Target, an SRPBCC family protein from Actinomycetota: METFRVELTAPLDPGALHAYLEDLALHPEWRFDVTSSELAGGLTGGVGARYDQRVGDDDRLVEAELTDSERPAMVAFSVVDGRDRLDVELVFEPEGPGCRIAMDVGRSSTRRPWHRARRGAPSAEELAVRYGRGLAERLGGALV

Starting nanobody (VHH): EVQLVESGGGLVQAGGSLRLSCVASGITIELKPMAWYRQPPGNERDWVATITKDRTFYADSVKGRFTVSRDNAKNTLYLQMNSLEPEDTATYYCWDAEYDIWGQGTLVTVSS

The site combined target helix residues, including Ala16, Tyr20, Glu29 and Glu137 to Leu139, with loops around Pro11, Arg71, Pro97 and Gly140. Numbering runs sequentially along each chain and follows no antibody scheme. All structures and outcomes were computed rather than measured, and real binding may differ.

In the starting model, the binder's CDR2 lay against the target's Pro11, Leu12, Tyr20 and residues 137 to 140. CDR1 touched target Gly140, CDR3 met target Pro11 and Pro97, and framework residues extended the interface.

## Candidate 1: K32S/D54F

The K32S/D54F variant was predicted to bind better than the starting design. In CDR2, Asp54 had formed a salt bridge with target Arg138; Phe54 instead rested against both Glu137 and Arg138, whose methylene groups offer a ring some nonpolar surface. Binder Thr50 also gained packing against target Pro11. Position 32, in CDR1, had no stable contact before or after, making Phe54 the likelier contributor, though neither swap was isolated. This variant became the current lead.

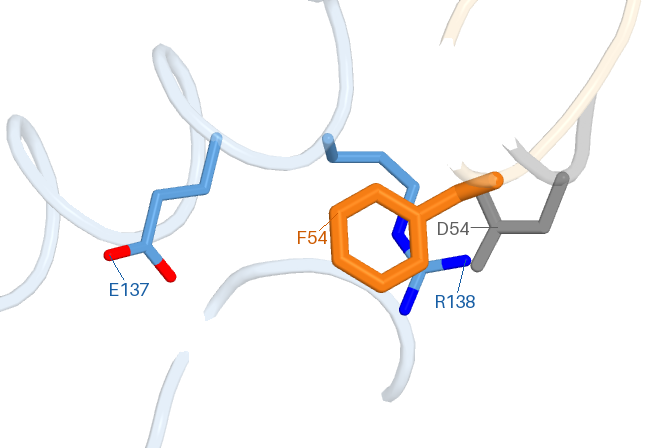
D54F beside target Glu137 and Arg138, with the old side chain gray, the new one orange and target residues blue. These views use one predicted model apiece and draw its polar contacts as dashes; the description keeps to bonds found in a majority of the models.

## Candidate 2: F54N/F57Y

With F54N/F57Y, the binder was predicted to rank far below the current lead, and it could not be placed reliably. Its Phe57, in CDR2, had nestled against target Leu12, Tyr20 and Leu139. Burying a hydroxyl in that hydrophobic patch may have been costly, as may losing the ring at binder position 54.

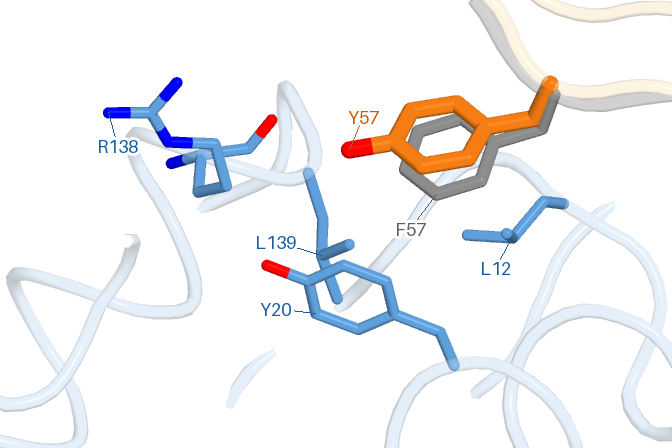
F57Y laid onto the earlier pose, with target Leu12, Tyr20, Arg138 and Leu139.

## Candidate 3: E30D

The expected effect of E30D on affinity was detrimental. The swap shortened a CDR1 side chain while keeping its charge. Neither version engaged the target steadily, so contacts did not explain the loss.

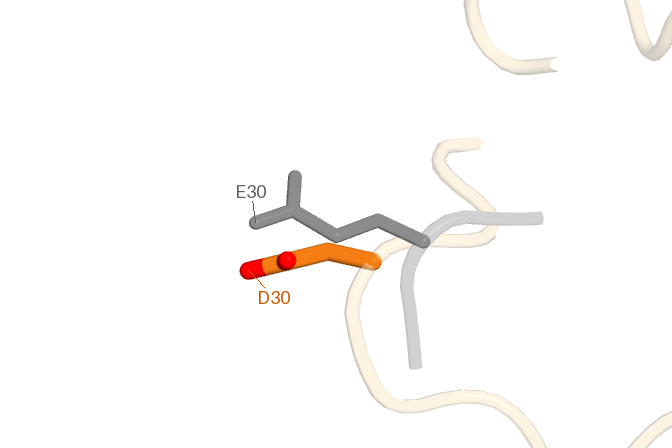
E30D, with no target residue close enough to draw.

## Candidate 4: L31G

For the L31G variant, modelled binding improved. Neither leucine nor glycine made a lasting target contact from this CDR1 position. Glycine allows backbone angles that other residues disfavor and perhaps let the loop settle more comfortably. The swap joined K32S/D54F in the current lead.

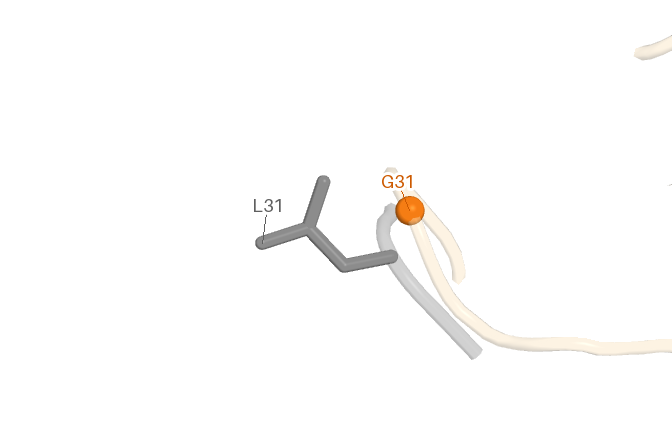
L31G, with no target residue near enough to show.

## Candidate 5: S32K/P33A

With S32K/P33A, the binder ranked below the current lead in predicted binding. The restored Lys32 found no steady partner, while Ala33 touched target Gly140 as proline had. The contacts left the decline unexplained; added charge or a looser CDR1 could have contributed.

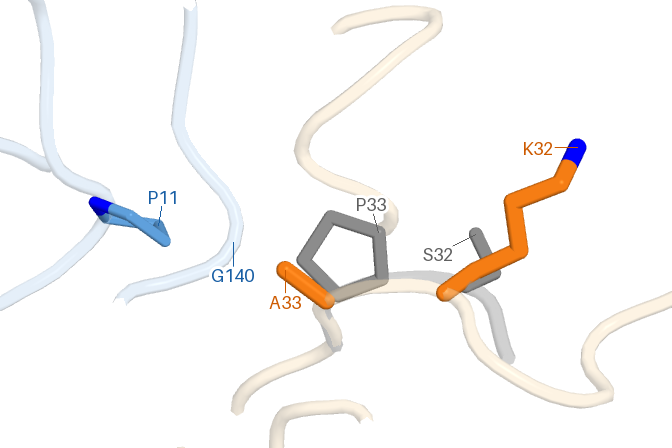
P33A and S32K, with target Pro11 and Gly140.

## Candidate 6: T52Y

The computed effect of T52Y on affinity was strongly detrimental. Thr52 in CDR2 had hydrogen-bonded to the backbone of target Arg138 and fitted against Leu139 and Gly140. Tyrosine was probably too bulky for such a close approach to the main chain, and no dependable arrangement of the complex emerged.

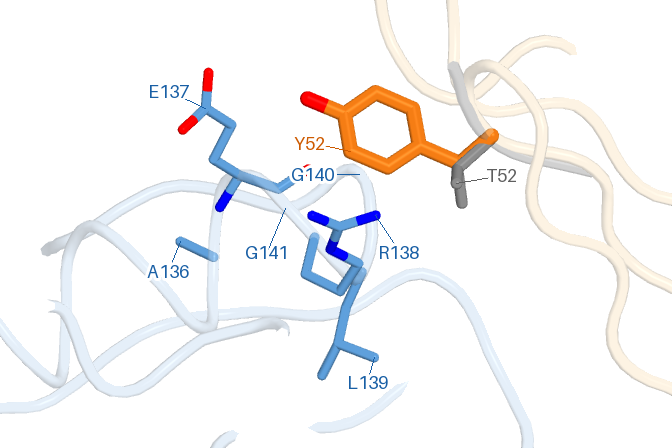
T52Y laid onto the earlier pose, beside target Ala136 through Gly141.

## Candidate 7: T50S/F54L

The T50S/F54L variant was predicted to bind far worse, and its placement was uncertain. Thr50 in CDR2 had both packed against target Pro11 and hydrogen-bonded to its backbone. Serine kept the hydroxyl but lacked the methyl group, while Leu54 offered no flat ring to target Glu137 and Arg138. Either loss could have mattered.

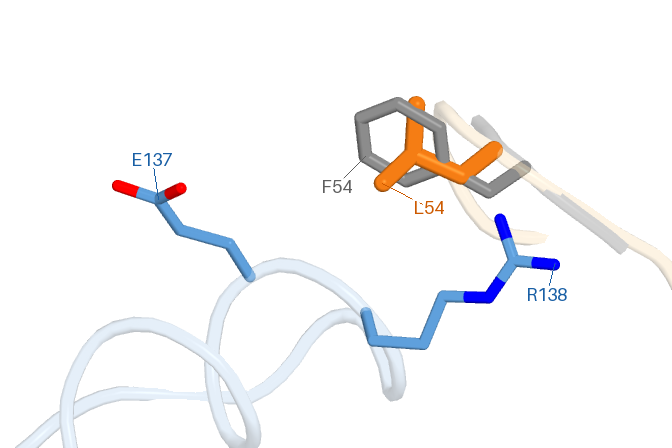
F54L, with target Glu137 and Arg138.

## Candidate 8: T52W/F54N

With T52W/F54N, the binder was expected to rank far below the current lead. Both original residues had met the target's 137 to 140 stretch, and the variant found no convincing fit. Tryptophan plausibly crowded the place of the compact Thr52, echoing T52Y, although Asn54 may have added to the damage.

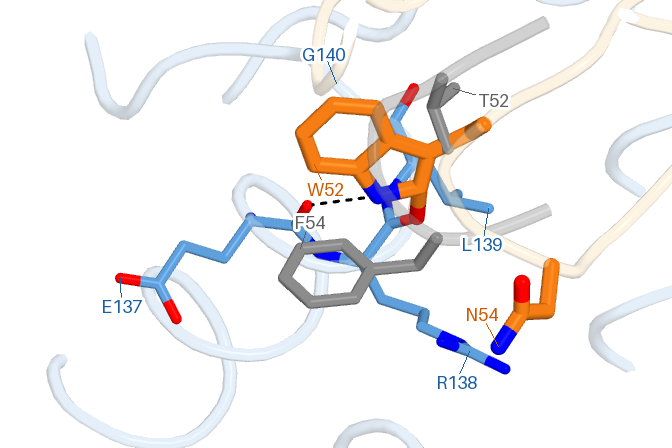
T52W and F54N, with target Glu137 through Gly140.

## Candidate 9: F54Y/Y99R

The predicted effect of F54Y/Y99R on affinity was beneficial. Tyr54 preserved the ring's packing against target Glu137 and Arg138 and added a hydrogen bond to Glu137, suiting a surface both aliphatic and charged. Position 99 in CDR3 had no persistent contact as either residue. The new bond offered a plausible explanation, but a contribution from Arg99 could not be excluded. Both swaps entered the current lead.

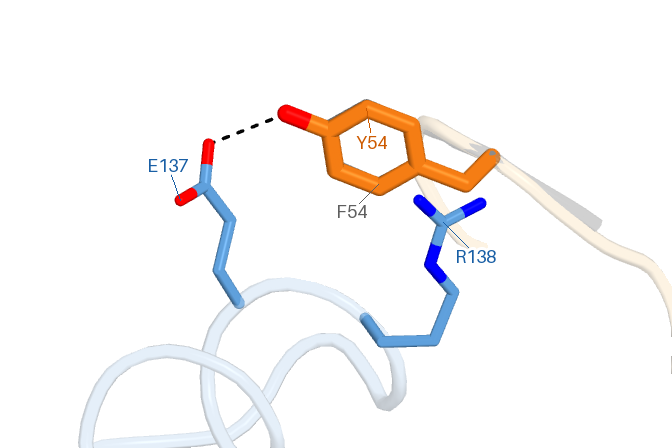
F54Y, with target Glu137 and Arg138.

## Candidate 10: T50V/Y54W

For the T50V/Y54W variant, computed binding was far worse, with no reliable docking. Valine matched threonine's shape but lacked a hydroxyl to offer the backbone of target Pro11. Tryptophan replaced the phenol that had bonded to target Glu137 with a larger ring. Lost hydrogen bonding at either position may have been responsible.

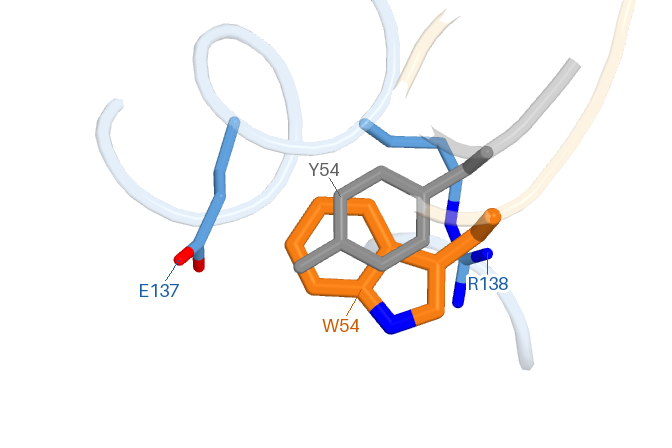
Y54W, with target Glu137 and Arg138.

## Candidate 11: T50I/Y54D

With T50I/Y54D, the prediction put the binder far below the current lead and left its orientation unresolved. Isoleucine brought nonpolar bulk where Thr50 had bonded to target Pro11. Asp54 gave up the ring against target Glu137 and Arg138, but the starting design had accommodated it, which cast more suspicion on Ile50.

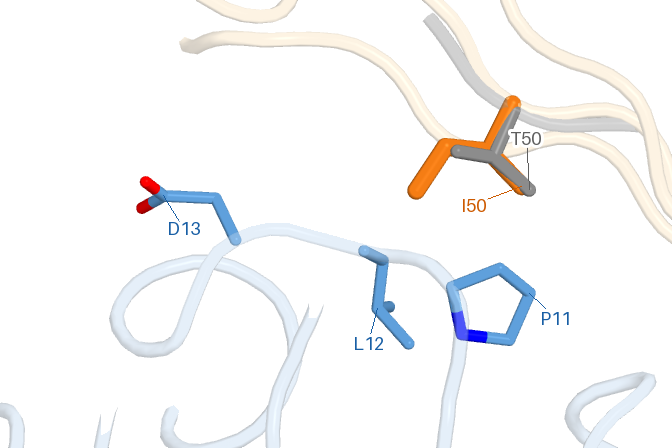
T50I laid onto the earlier pose, with target Pro11, Leu12 and Asp13.

## Candidate 12: P33T

The expected effect of P33T on affinity was strongly detrimental. Thr33 kept proline's contact with target Gly140, added a hydrogen bond to its backbone and reached target Pro11. Meanwhile, binder Thr50 lost its packing against Pro11. The new contacts may have come at the expense of a better existing fit.

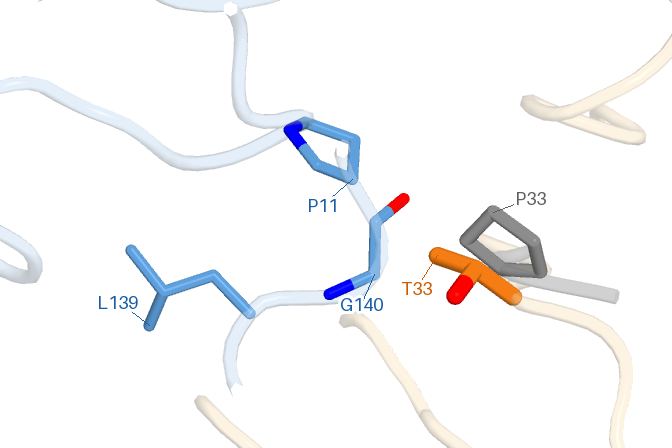
P33T, with target Pro11, Leu139 and Gly140.

## Candidate 13: F57L

The F57L variant was modelled as binding far worse and could not be positioned with confidence. Leucine remained hydrophobic but probably could not span target Leu12, Tyr20 and Leu139 as the phenyl ring had. This single swap suggested that the patch required size and shape as well as nonpolar character.

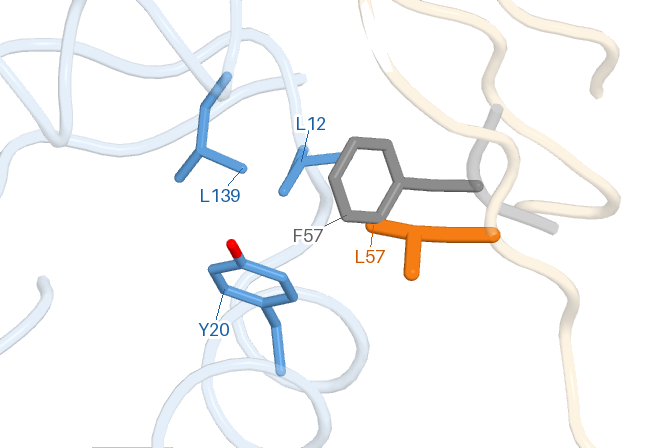
F57L, with target Leu12, Tyr20 and Leu139.

## Candidate 14: P33A/K53Q

With P33A/K53Q, the binder was predicted to rank alongside the current lead, which was retained. Ala33 maintained the contact with target Gly140. Lys53 in CDR2 had initially formed a salt bridge with target Glu137, but by now had no steady partner, and Gln53 found none. The apparent tolerance of alanine hinted that Lys32 had been the liability in candidate 5, though the backgrounds differed.

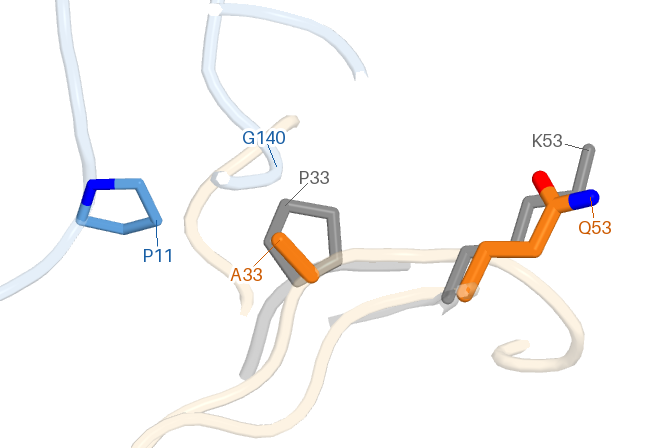
P33A and K53Q, with target Pro11 and Gly140.

## Candidate 15: P33H/F57R

The computed effect of P33H/F57R on affinity was severely detrimental, leaving no trustworthy binding geometry. Arginine put a charge where Phe57 had covered the target's hydrophobic patch, and histidine added bulk where Pro33 had met target Gly140. Both were plausible causes.

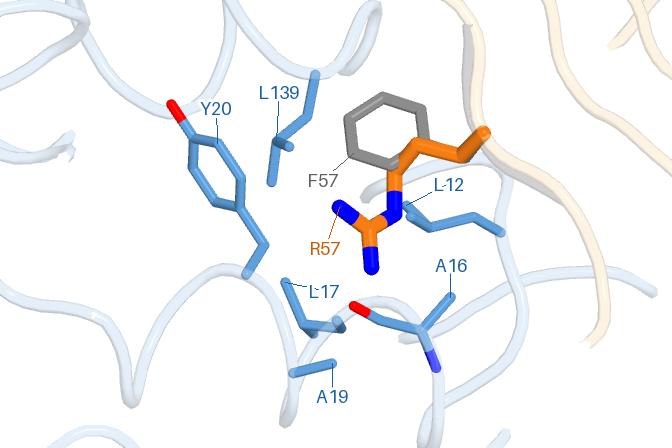
F57R laid onto the earlier pose, with target residues including Leu12, Ala16, Tyr20 and Leu139.

## Candidate 16: P33I

For the P33I variant, predicted binding was far worse, and the complex was poorly defined. Pro33 had lain against target Gly140, which presents only backbone. That close approach probably left too little room for a branched side chain.

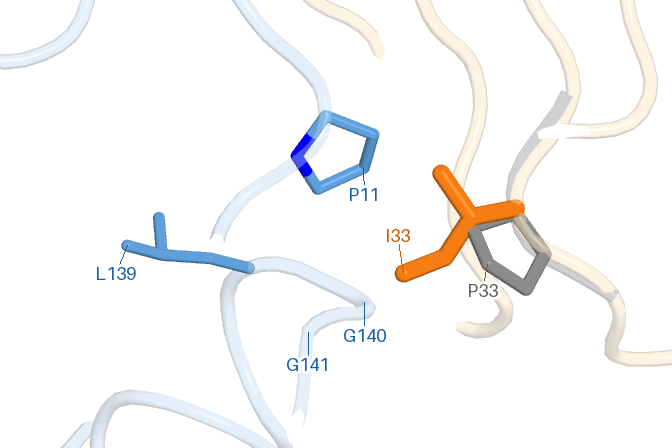
P33I laid onto the earlier pose, with target Pro11 and Leu139 through Gly141.

## Candidate 17: P33Y

With P33Y, the binder was expected to fall far below the current lead. A large aromatic group replaced the compact ring that had touched target Gly140, and no credible placement resulted. Crowding was again the likely reason.

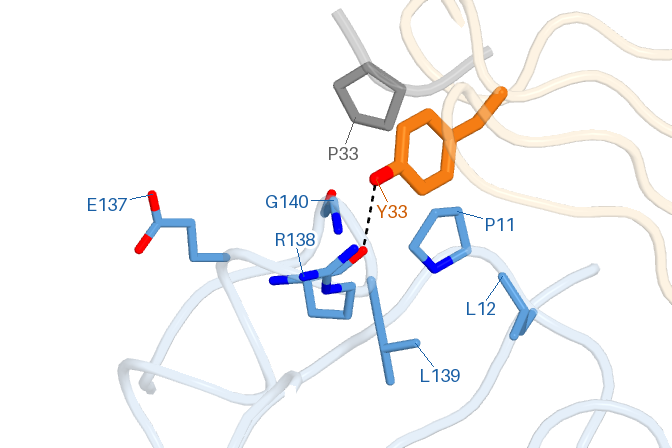
P33Y, with target Pro11, Leu12 and Glu137 through Gly140.

## What the predictions favored

The best design overall was candidate 9, carrying L31G/K32S/D54Y/Y99R: EVQLVESGGGLVQAGGSLRLSCVASGITIEGSPMAWYRQPPGNERDWVATITKYRTFYADSVKGRFTVSRDNAKNTLYLQMNSLEPEDTATYYCWDAERDIWGQGTLVTVSS

It was predicted to bind far better than the starting design, and its interface was modelled with moderate confidence.

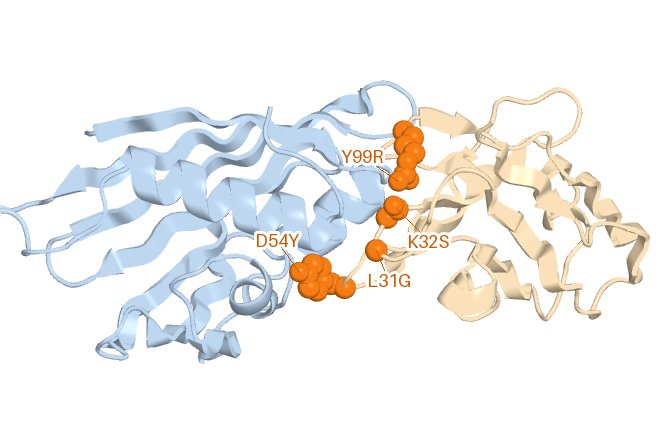
The final complex, with the target pale blue, the binder pale orange and side chains that differ from the start as orange spheres.

The predictions favored a closely fitted CDR2: threonines at 50 and 52 to bond with the target backbone at Pro11 and Arg138, and phenylalanine at 57 to cover target Leu12, Tyr20 and Leu139. At binder position 54, the improved designs carried phenylalanine or tyrosine, the latter also bonding to target Glu137. CDR1 fared best with Gly31, Ser32 and a compact residue at 33, proline or possibly alanine.

Other contacts persisted but were never tested. Binder Arg55 and Asp60 formed salt bridges with target Glu29 and Arg71, respectively, and binder Trp47 covered target Leu12, Asp13 and Ala16. Binder Tyr37, Trp95, Ala97 and Trp102 together engaged target Pro11 and Pro97.

On the binder, the predictions argued against branched or bulky residues at 33, large aromatics at 52 and replacing Phe57. They also disfavored altering Thr50, although that evidence came only from paired swaps.